Fitting a nanobody to degu ribonuclease K6

How does a binder settle onto a surface where charged and greasy side chains sit side by side? It must cover the nonpolar patches without stranding polar groups away from water. That is the problem at this site on ribonuclease K6 from Octodon degus.

Target sequence: MSKQFANKHIMTESKSCNTTRVPINQAMRKCKESNTFLHVSLKDVYKVCDSKPISCKNGAQLCHKSENLVGMTACNIKIKDETLEKCTYNEMKVNDYYTVACILPGSSTKLTPSHLD

Starting nanobody: QVQLQESGGGLVQAGGSLRLSCAASGRTFSRLAMGWFRQAPGKEREFVAAVLPGEGFTYYADSVKGRFTISRDNAKNTVFLQMNSLKPEDTAVYYCAGVRSETFSKLLRNAAYWGKGTQVTVSS

Modelled complex:
């Protein structure tokens, strides 16, 4: 669960969209149109889950917004291909706030990041 | 500073319902995150449900989602737990708890105020 979030949404600045997207596209069995990667640690995201909650875009009451701007890489599809490894992406590096949905998994006593809102 | 007193526990058959109440003393109830925890014999105390101050966001343990509903009445300084479709594994002492915070995590990890508990027994 938290590893899935990290794989989908956390990367180091040295990696590229074209490299980090391959496992995500394979899991979806298609090339995802867009995805945002945060340049933060998973520990930082857990701290955001400890903040005051806000409503998610869909109205669910389990979202949390980062307190500070963070570095991000927005990956947007450039060339689609039926061969998933051949899809390529444009990169855009931005600084912005992010909003994350946090859940309390069964036996856990800690809110855990689930997905970016 | 805040005293909590539970009521509404008792014996009920499986499939039945109970409504627990927790009355709070003191002036700051509307600013408290409030919740219910439970402890069965031989087990650790576990989280059941919470309601935050302000907008009243609610949280539930997976084991009770869809069956239990937490609510609060700030005018009466009371928090409620409606328990439906009760099962024998819901048998426990239920504790009301609170903390002055707007966050669920503070209630879950560092609740400051605790009631003395009320017994809920669900027979099969």
């Amino acid at each position: 669960m938290s590893k899935q979030f990290a794989n989908k949404h956390i990367m180091t600045e040295s990696k590229s969209c074209n490299t980090t997207r391959v496992p995500i596209n394979q899991a979806m069995r298609k090339c995802k149109e867009s995805n945002t990667f945060l340049h933060v640690s998973l520990k930082d995201v857990y701290k955001v889950c400890d903040s005051k909650p806000i409503s998610c875009k869909n109205g669910a009451q389990l979202c949390h917004k980062s307190e500070n701007l963070v570095g991000m890489t927005a990956c947007n599809i450039k060339i689609k291909d039926e061969t998933l490894e051949k899809c390529t992406y444009n990169e855009m590096k931005v600084n912005d706030y992010y909003t994350v949905a946090c859940i309390l998994p069964g036996s856990s006593t800690k809110l855990t990041p689930s997905h970016l809102d | 500073q805040v005293q909590l007193q539970e009521s509404g526990g008792g014996l009920v058959q499986a499939g039945g319902s109970l409504r627990l109440s927790c009355a709070a003393s003191g002036r700051t109830f509307s600013r408290l995150a409030m919740g219910w925890f439970r402890q069965a014999p031989g087990k650790e105390r576990e989280f059941v449900a919470a309601v935050l101050p302000g907008e009243g966001f609610t949280y539930y343990a997976d084991s009770v989602k869809g069956r239990f509903t937490i609510s609060r009445d700030n005018a009466k300084n009371t928090v409620f737990l409606q328990m439906n479709s009760l099962k024998p594994e819901d048998t426990a002492v239920y504790y009301c708890a609170g903390v002055r915070s707007e966050t669920f995590s503070k209630l879950l990890r560092n609740a400051a105020y605790w009631g003395k508990g009320t017994q809920v027994t669900v027979s099969s």

All structures and binding changes here come from computational prediction, not measurement. Numbering runs sequentially along each chain, without an antibody scheme. Each trial edits the current lead, and only edits that improve it are kept.

Does L52->P damage the interface with the target?

Result: Yes, predicted binding suffers greatly. In the binder's CDR2 loop, L52 rests against target P53, but the variant has no reliable pose. Proline may shrink this nonpolar contact or distort the loop.

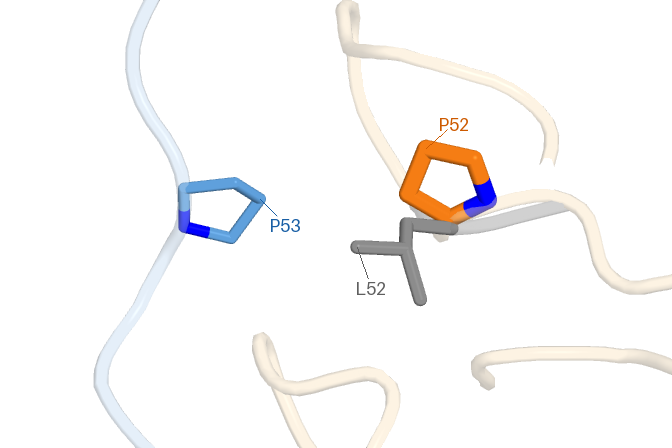
L52->P overlaid on the earlier pose near target P53, with the old side chain gray, the new one orange and target residues blue. Here and below, any dashes link polar atoms that lie close in one sampled model; the text follows the consensus of the predictions, so the two can differ.

How does the L108->S variant bind compared with the current lead?

Result: It is predicted to bind far more weakly. In CDR3, L108 lies against target T109. With serine the binder cannot be placed with confidence, which suggests a need for nonpolar bulk here.

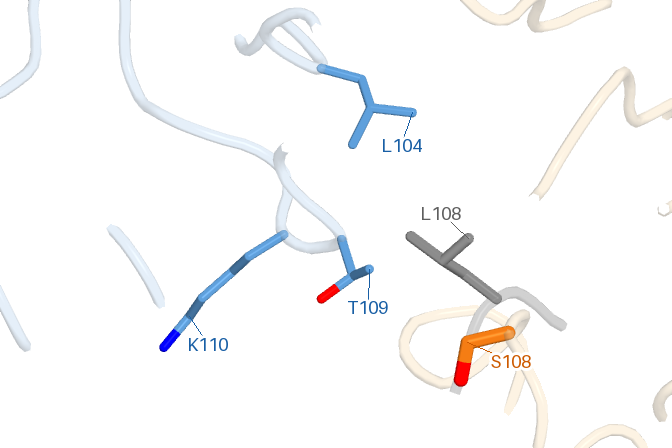
L108->S overlaid on the earlier pose, with target L104, T109 and K110.

After S105->L, does binding go down?

Result: Yes, computed binding goes down. S105 in CDR3 touches target D50 and hydrogen-bonds to it. Leucine has no hydroxyl to offer, which may explain why the pose becomes uncertain.

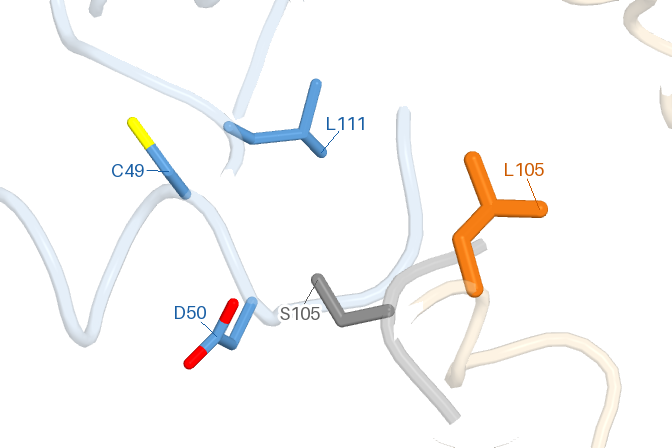
S105->L overlaid on the earlier pose, with target C49, D50 and L111.

Might the A112->E variant bind more poorly?

Result: No, it is expected to bind far better, and it becomes the current lead. Neither residue at this CDR3 position keeps a target contact, so direct contacts do not explain the gain. Elsewhere, the backbone of binder T58 now hydrogen-bonds to target Q61, and binder Y59 meets target L104 and bonds to its backbone. Binder F104 leaves target L104 and L111.

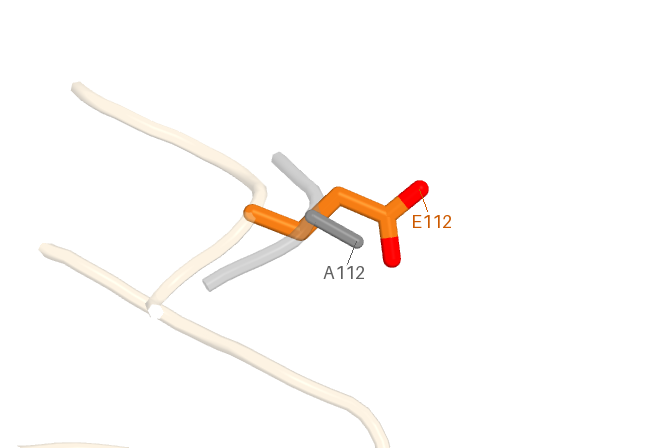
A112->E, with no target residue near enough to draw.

Following F57->Y, how does the binder compare with the current lead?

Result: Its modelled binding is worse. F57 in CDR2 covers target P53, I54 and Q61. Tyrosine keeps the first two, trades Q61 for L62 and hydrogen-bonds to target S55, while binder Y59 stops packing against target L104. The new bonds may not repay the altered packing and the cost of stripping water from the hydroxyl.

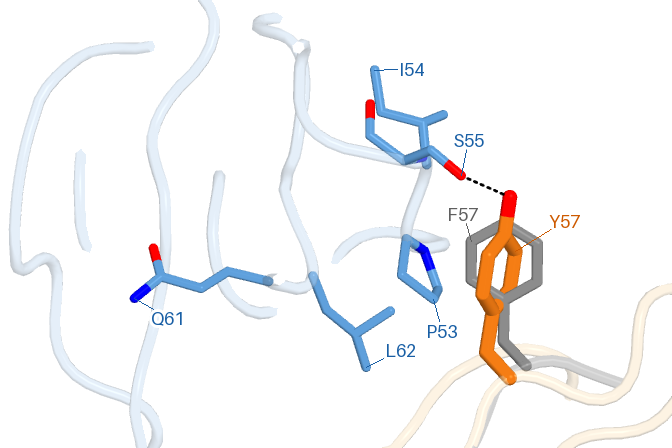
F57->Y, with target P53, I54, S55, Q61 and L62.

Does F104->L/S105->T/N110->G, all in CDR3, harm the interface?

Result: Yes, binding is predicted to suffer. Binder F104 now rests on target P53, and its replacement meets target L104 and L111 instead. Threonine keeps the bond to target D50, and binder position 110 has no lasting contact either way. Binder D62 gains a bond to the backbone of target G106, but binder T58 and Y59 lose their bonds to target Q61 and L104. No single edit can be blamed.

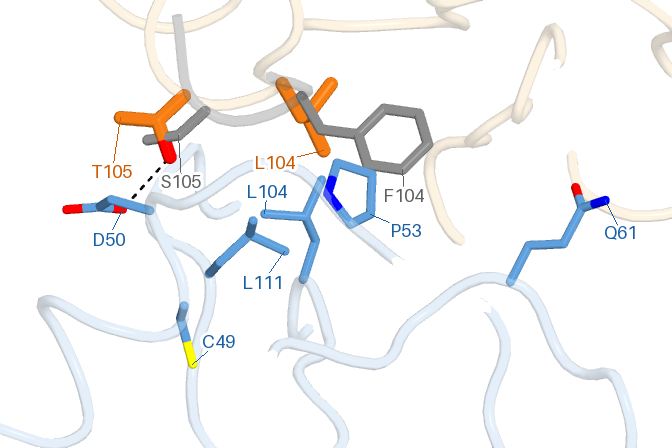
F104->L/S105->T, with target C49, D50, P53, Q61, L104 and L111.

How does the L108->I variant bind relative to the current lead?

Result: It is predicted to bind more tightly and becomes the current lead. Binder L108 by now touches target L104, T109 and L111, whereas isoleucine touches only the first two. Its branched shape may fit better, though the contacts alone do not show why.

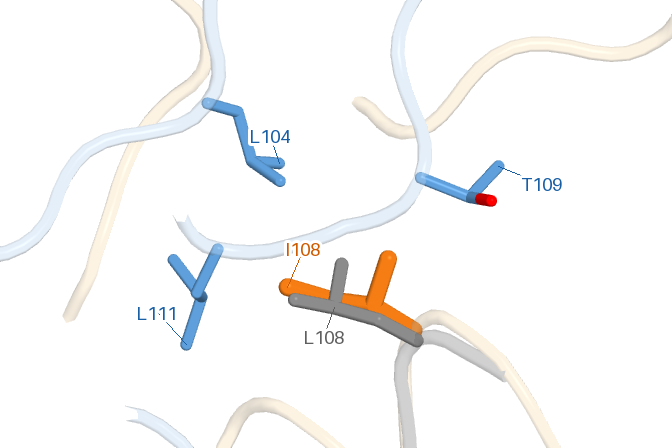
L108->I, with target L104, T109 and L111.

After F57->L, does binding drop?

Result: Yes, computed binding drops. Leucine keeps target P53 and reaches L62 but gives up I54 and Q61. Binder F104 also picks up target L62, while binder T58 loses its hydrogen bonds to target Q61. The broad phenyl ring seems to span this patch better.

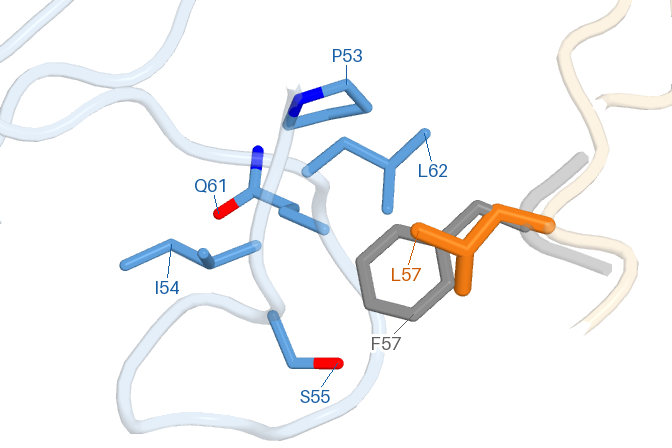
F57->L, with target P53, I54, S55, Q61 and L62.

Might S105->T on its own weaken binding?

Result: No, similar binding is expected, and the current lead keeps serine. Both residues touch and hydrogen-bond to target D50, so a small hydroxyl-bearing side chain appears sufficient. Binder R109 adds a bond to the backbone of target T109, without evident benefit.

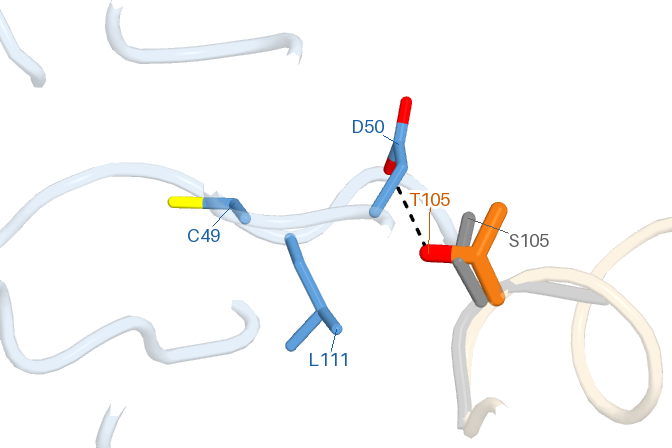
S105->T, with target C49, D50 and L111.

Following T58->A/F104->S/S105->L, how does the binder fare against the current lead?

Result: Its predicted binding is far worse, and no dependable pose emerges. The edits remove the hydroxyls that bond to target Q61 and D50, along with the ring on target P53. S105->L was harmful alone earlier, but its share here is unknown.

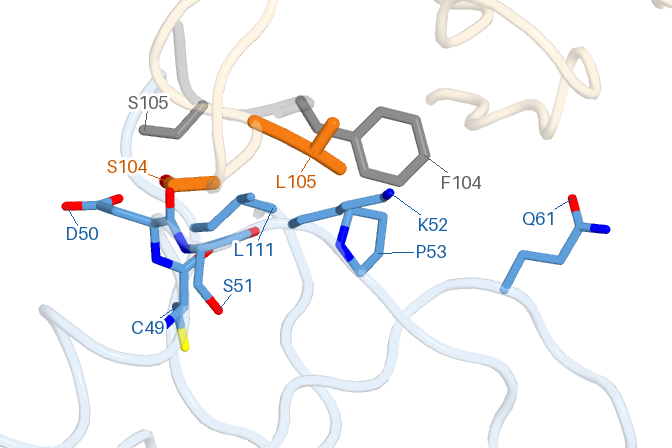
F104->S/S105->L overlaid on the earlier pose, with target residues including D50, P53 and Q61.

Does T58->L/F104->N/R109->K damage the interface?

Result: Yes, modelled binding suffers severely. In the current lead, these binder positions bond to target Q61, cover P53 and lean on T109, respectively. The variant has no trustworthy pose. Losing the hydroxyl or the ring could be responsible, but the effects cannot be separated.

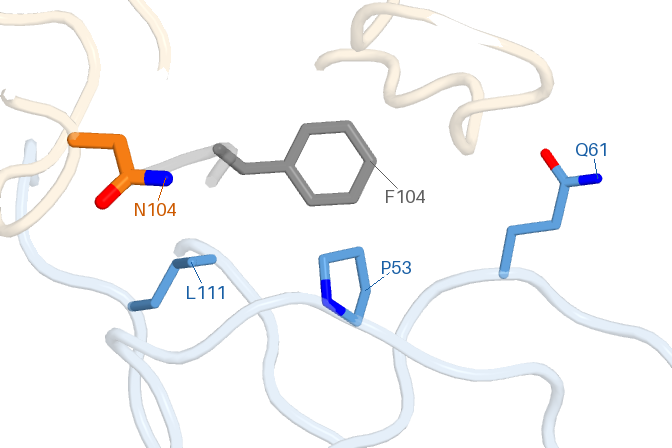
F104->N overlaid on the earlier pose, with target P53, Q61 and L111.

How does the R109->Y variant bind compared with the current lead?

Result: It is predicted to bind more weakly. R109 in CDR3 lies on target T109, near the like charge of target K110. Tyrosine instead contacts K110 and bonds to the backbone of target L111, while binder I108 shifts from target T109 to L111. Uncovering T109 may cost more than relieving the repulsion gains.

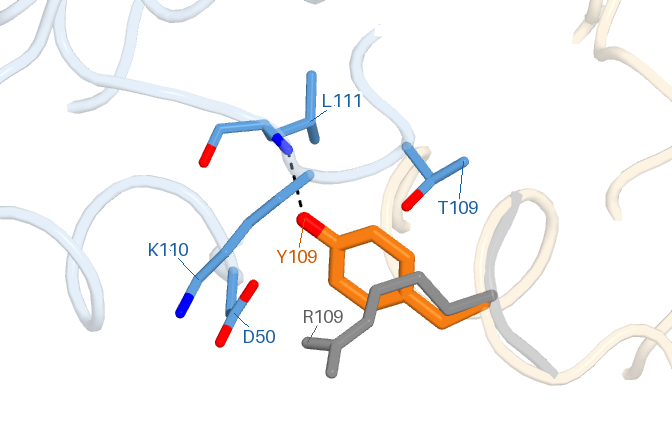
R109->Y, with target D50, T109, K110 and L111.

After T103->L, does binding fall?

Result: Yes, computed binding falls steeply. T103 in CDR3 sits against target S51, and with leucine the binder's placement becomes uncertain. There may be too little room for the larger, greasier side chain.

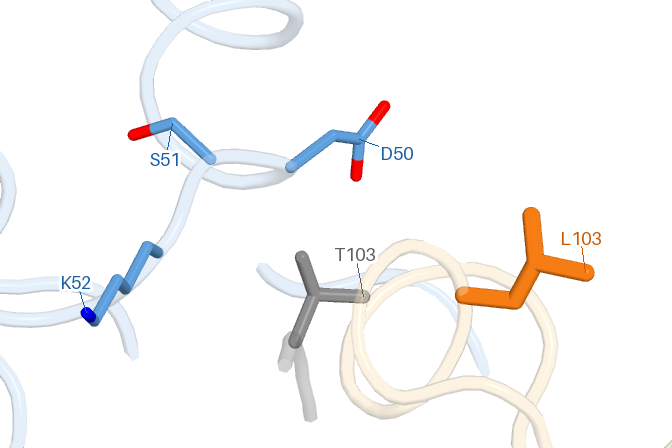
T103->L overlaid on the earlier pose, with target D50, S51 and K52.

Might the L32->Y variant bind less well?

Result: No, binding is expected to be similar, and the edit is not kept. Neither side chain at this CDR1 position steadily reaches the target, which probably explains the tolerance.

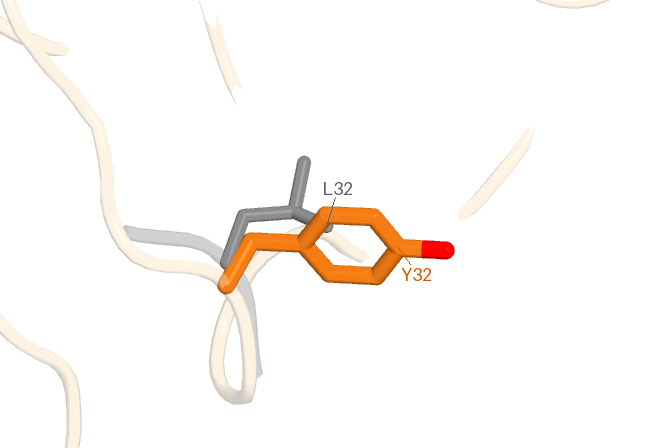
L32->Y, with no target residue near enough to draw.

Following Y59->L/S105->T/L107->I, how does the binder compare with the current lead?

Result: Its predicted binding is better, and all three edits are kept. In CDR2, L59 stays against target L104 but gives up tyrosine's bond to that backbone and its contact with target L62. Binder T105 holds target D50, binder position 107 still has no steady contact, and framework D62 gains a bond to the backbone of target G106. S105->T alone was neutral, so the gain presumably involves one or both of the other edits.

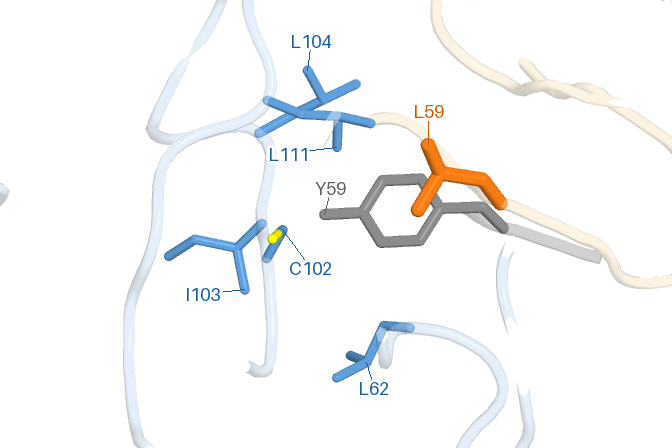
Y59->L, with target L62, C102, I103, L104 and L111.

The best design carries Y59->L/S105->T/L107->I/L108->I/A112->E. Its interface is confidently modelled, and it is predicted to bind far better than the starting nanobody.

Final sequence: QVQLQESGGGLVQAGGSLRLSCAASGRTFSRLAMGWFRQAPGKEREFVAAVLPGEGFTLYADSVKGRFTISRDNAKNTVFLQMNSLKPEDTAVYYCAGVRSETFTKIIRNAEYWGKGTQVTVSS

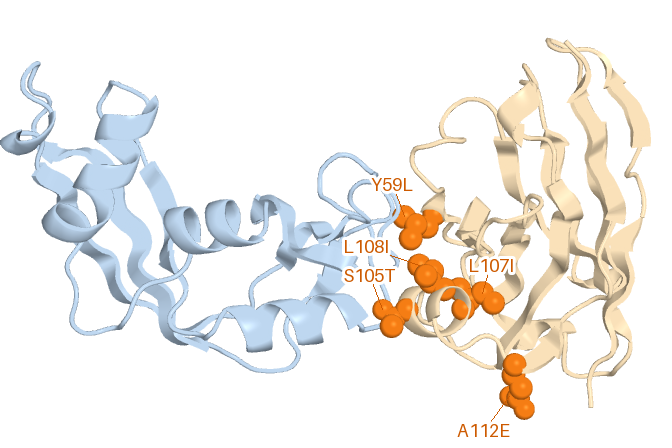
The final complex, with the target pale blue, the binder pale orange and side chains that differ from the start as orange spheres.

What, then, does this target want? The predictions favor an interface carried by CDR2 and CDR3, with nonpolar cover in two places: binder L52, F57 and F104 around target P53, and binder F47, L59 and I108 around target L104. Phenylalanine does best of the residues tried at 57, and isoleucine at 108.

Around these patches, they favor serine or threonine at binder 105 for target D50, compact threonine at 103 against target S51, and arginine at 109 on target T109. Binder T58 bonds to target Q61, binder D62 bonds to target G106, and binder E102 forms a salt bridge with target K52, though none is tested alone. Glutamate at binder 112 is strongly favored despite having no steady contact.

The predictions argue against proline at binder 52, serine at 108, leucine at 103 or 105, and tyrosine at 57 or 109, where new hydrogen bonds come with disturbed packing.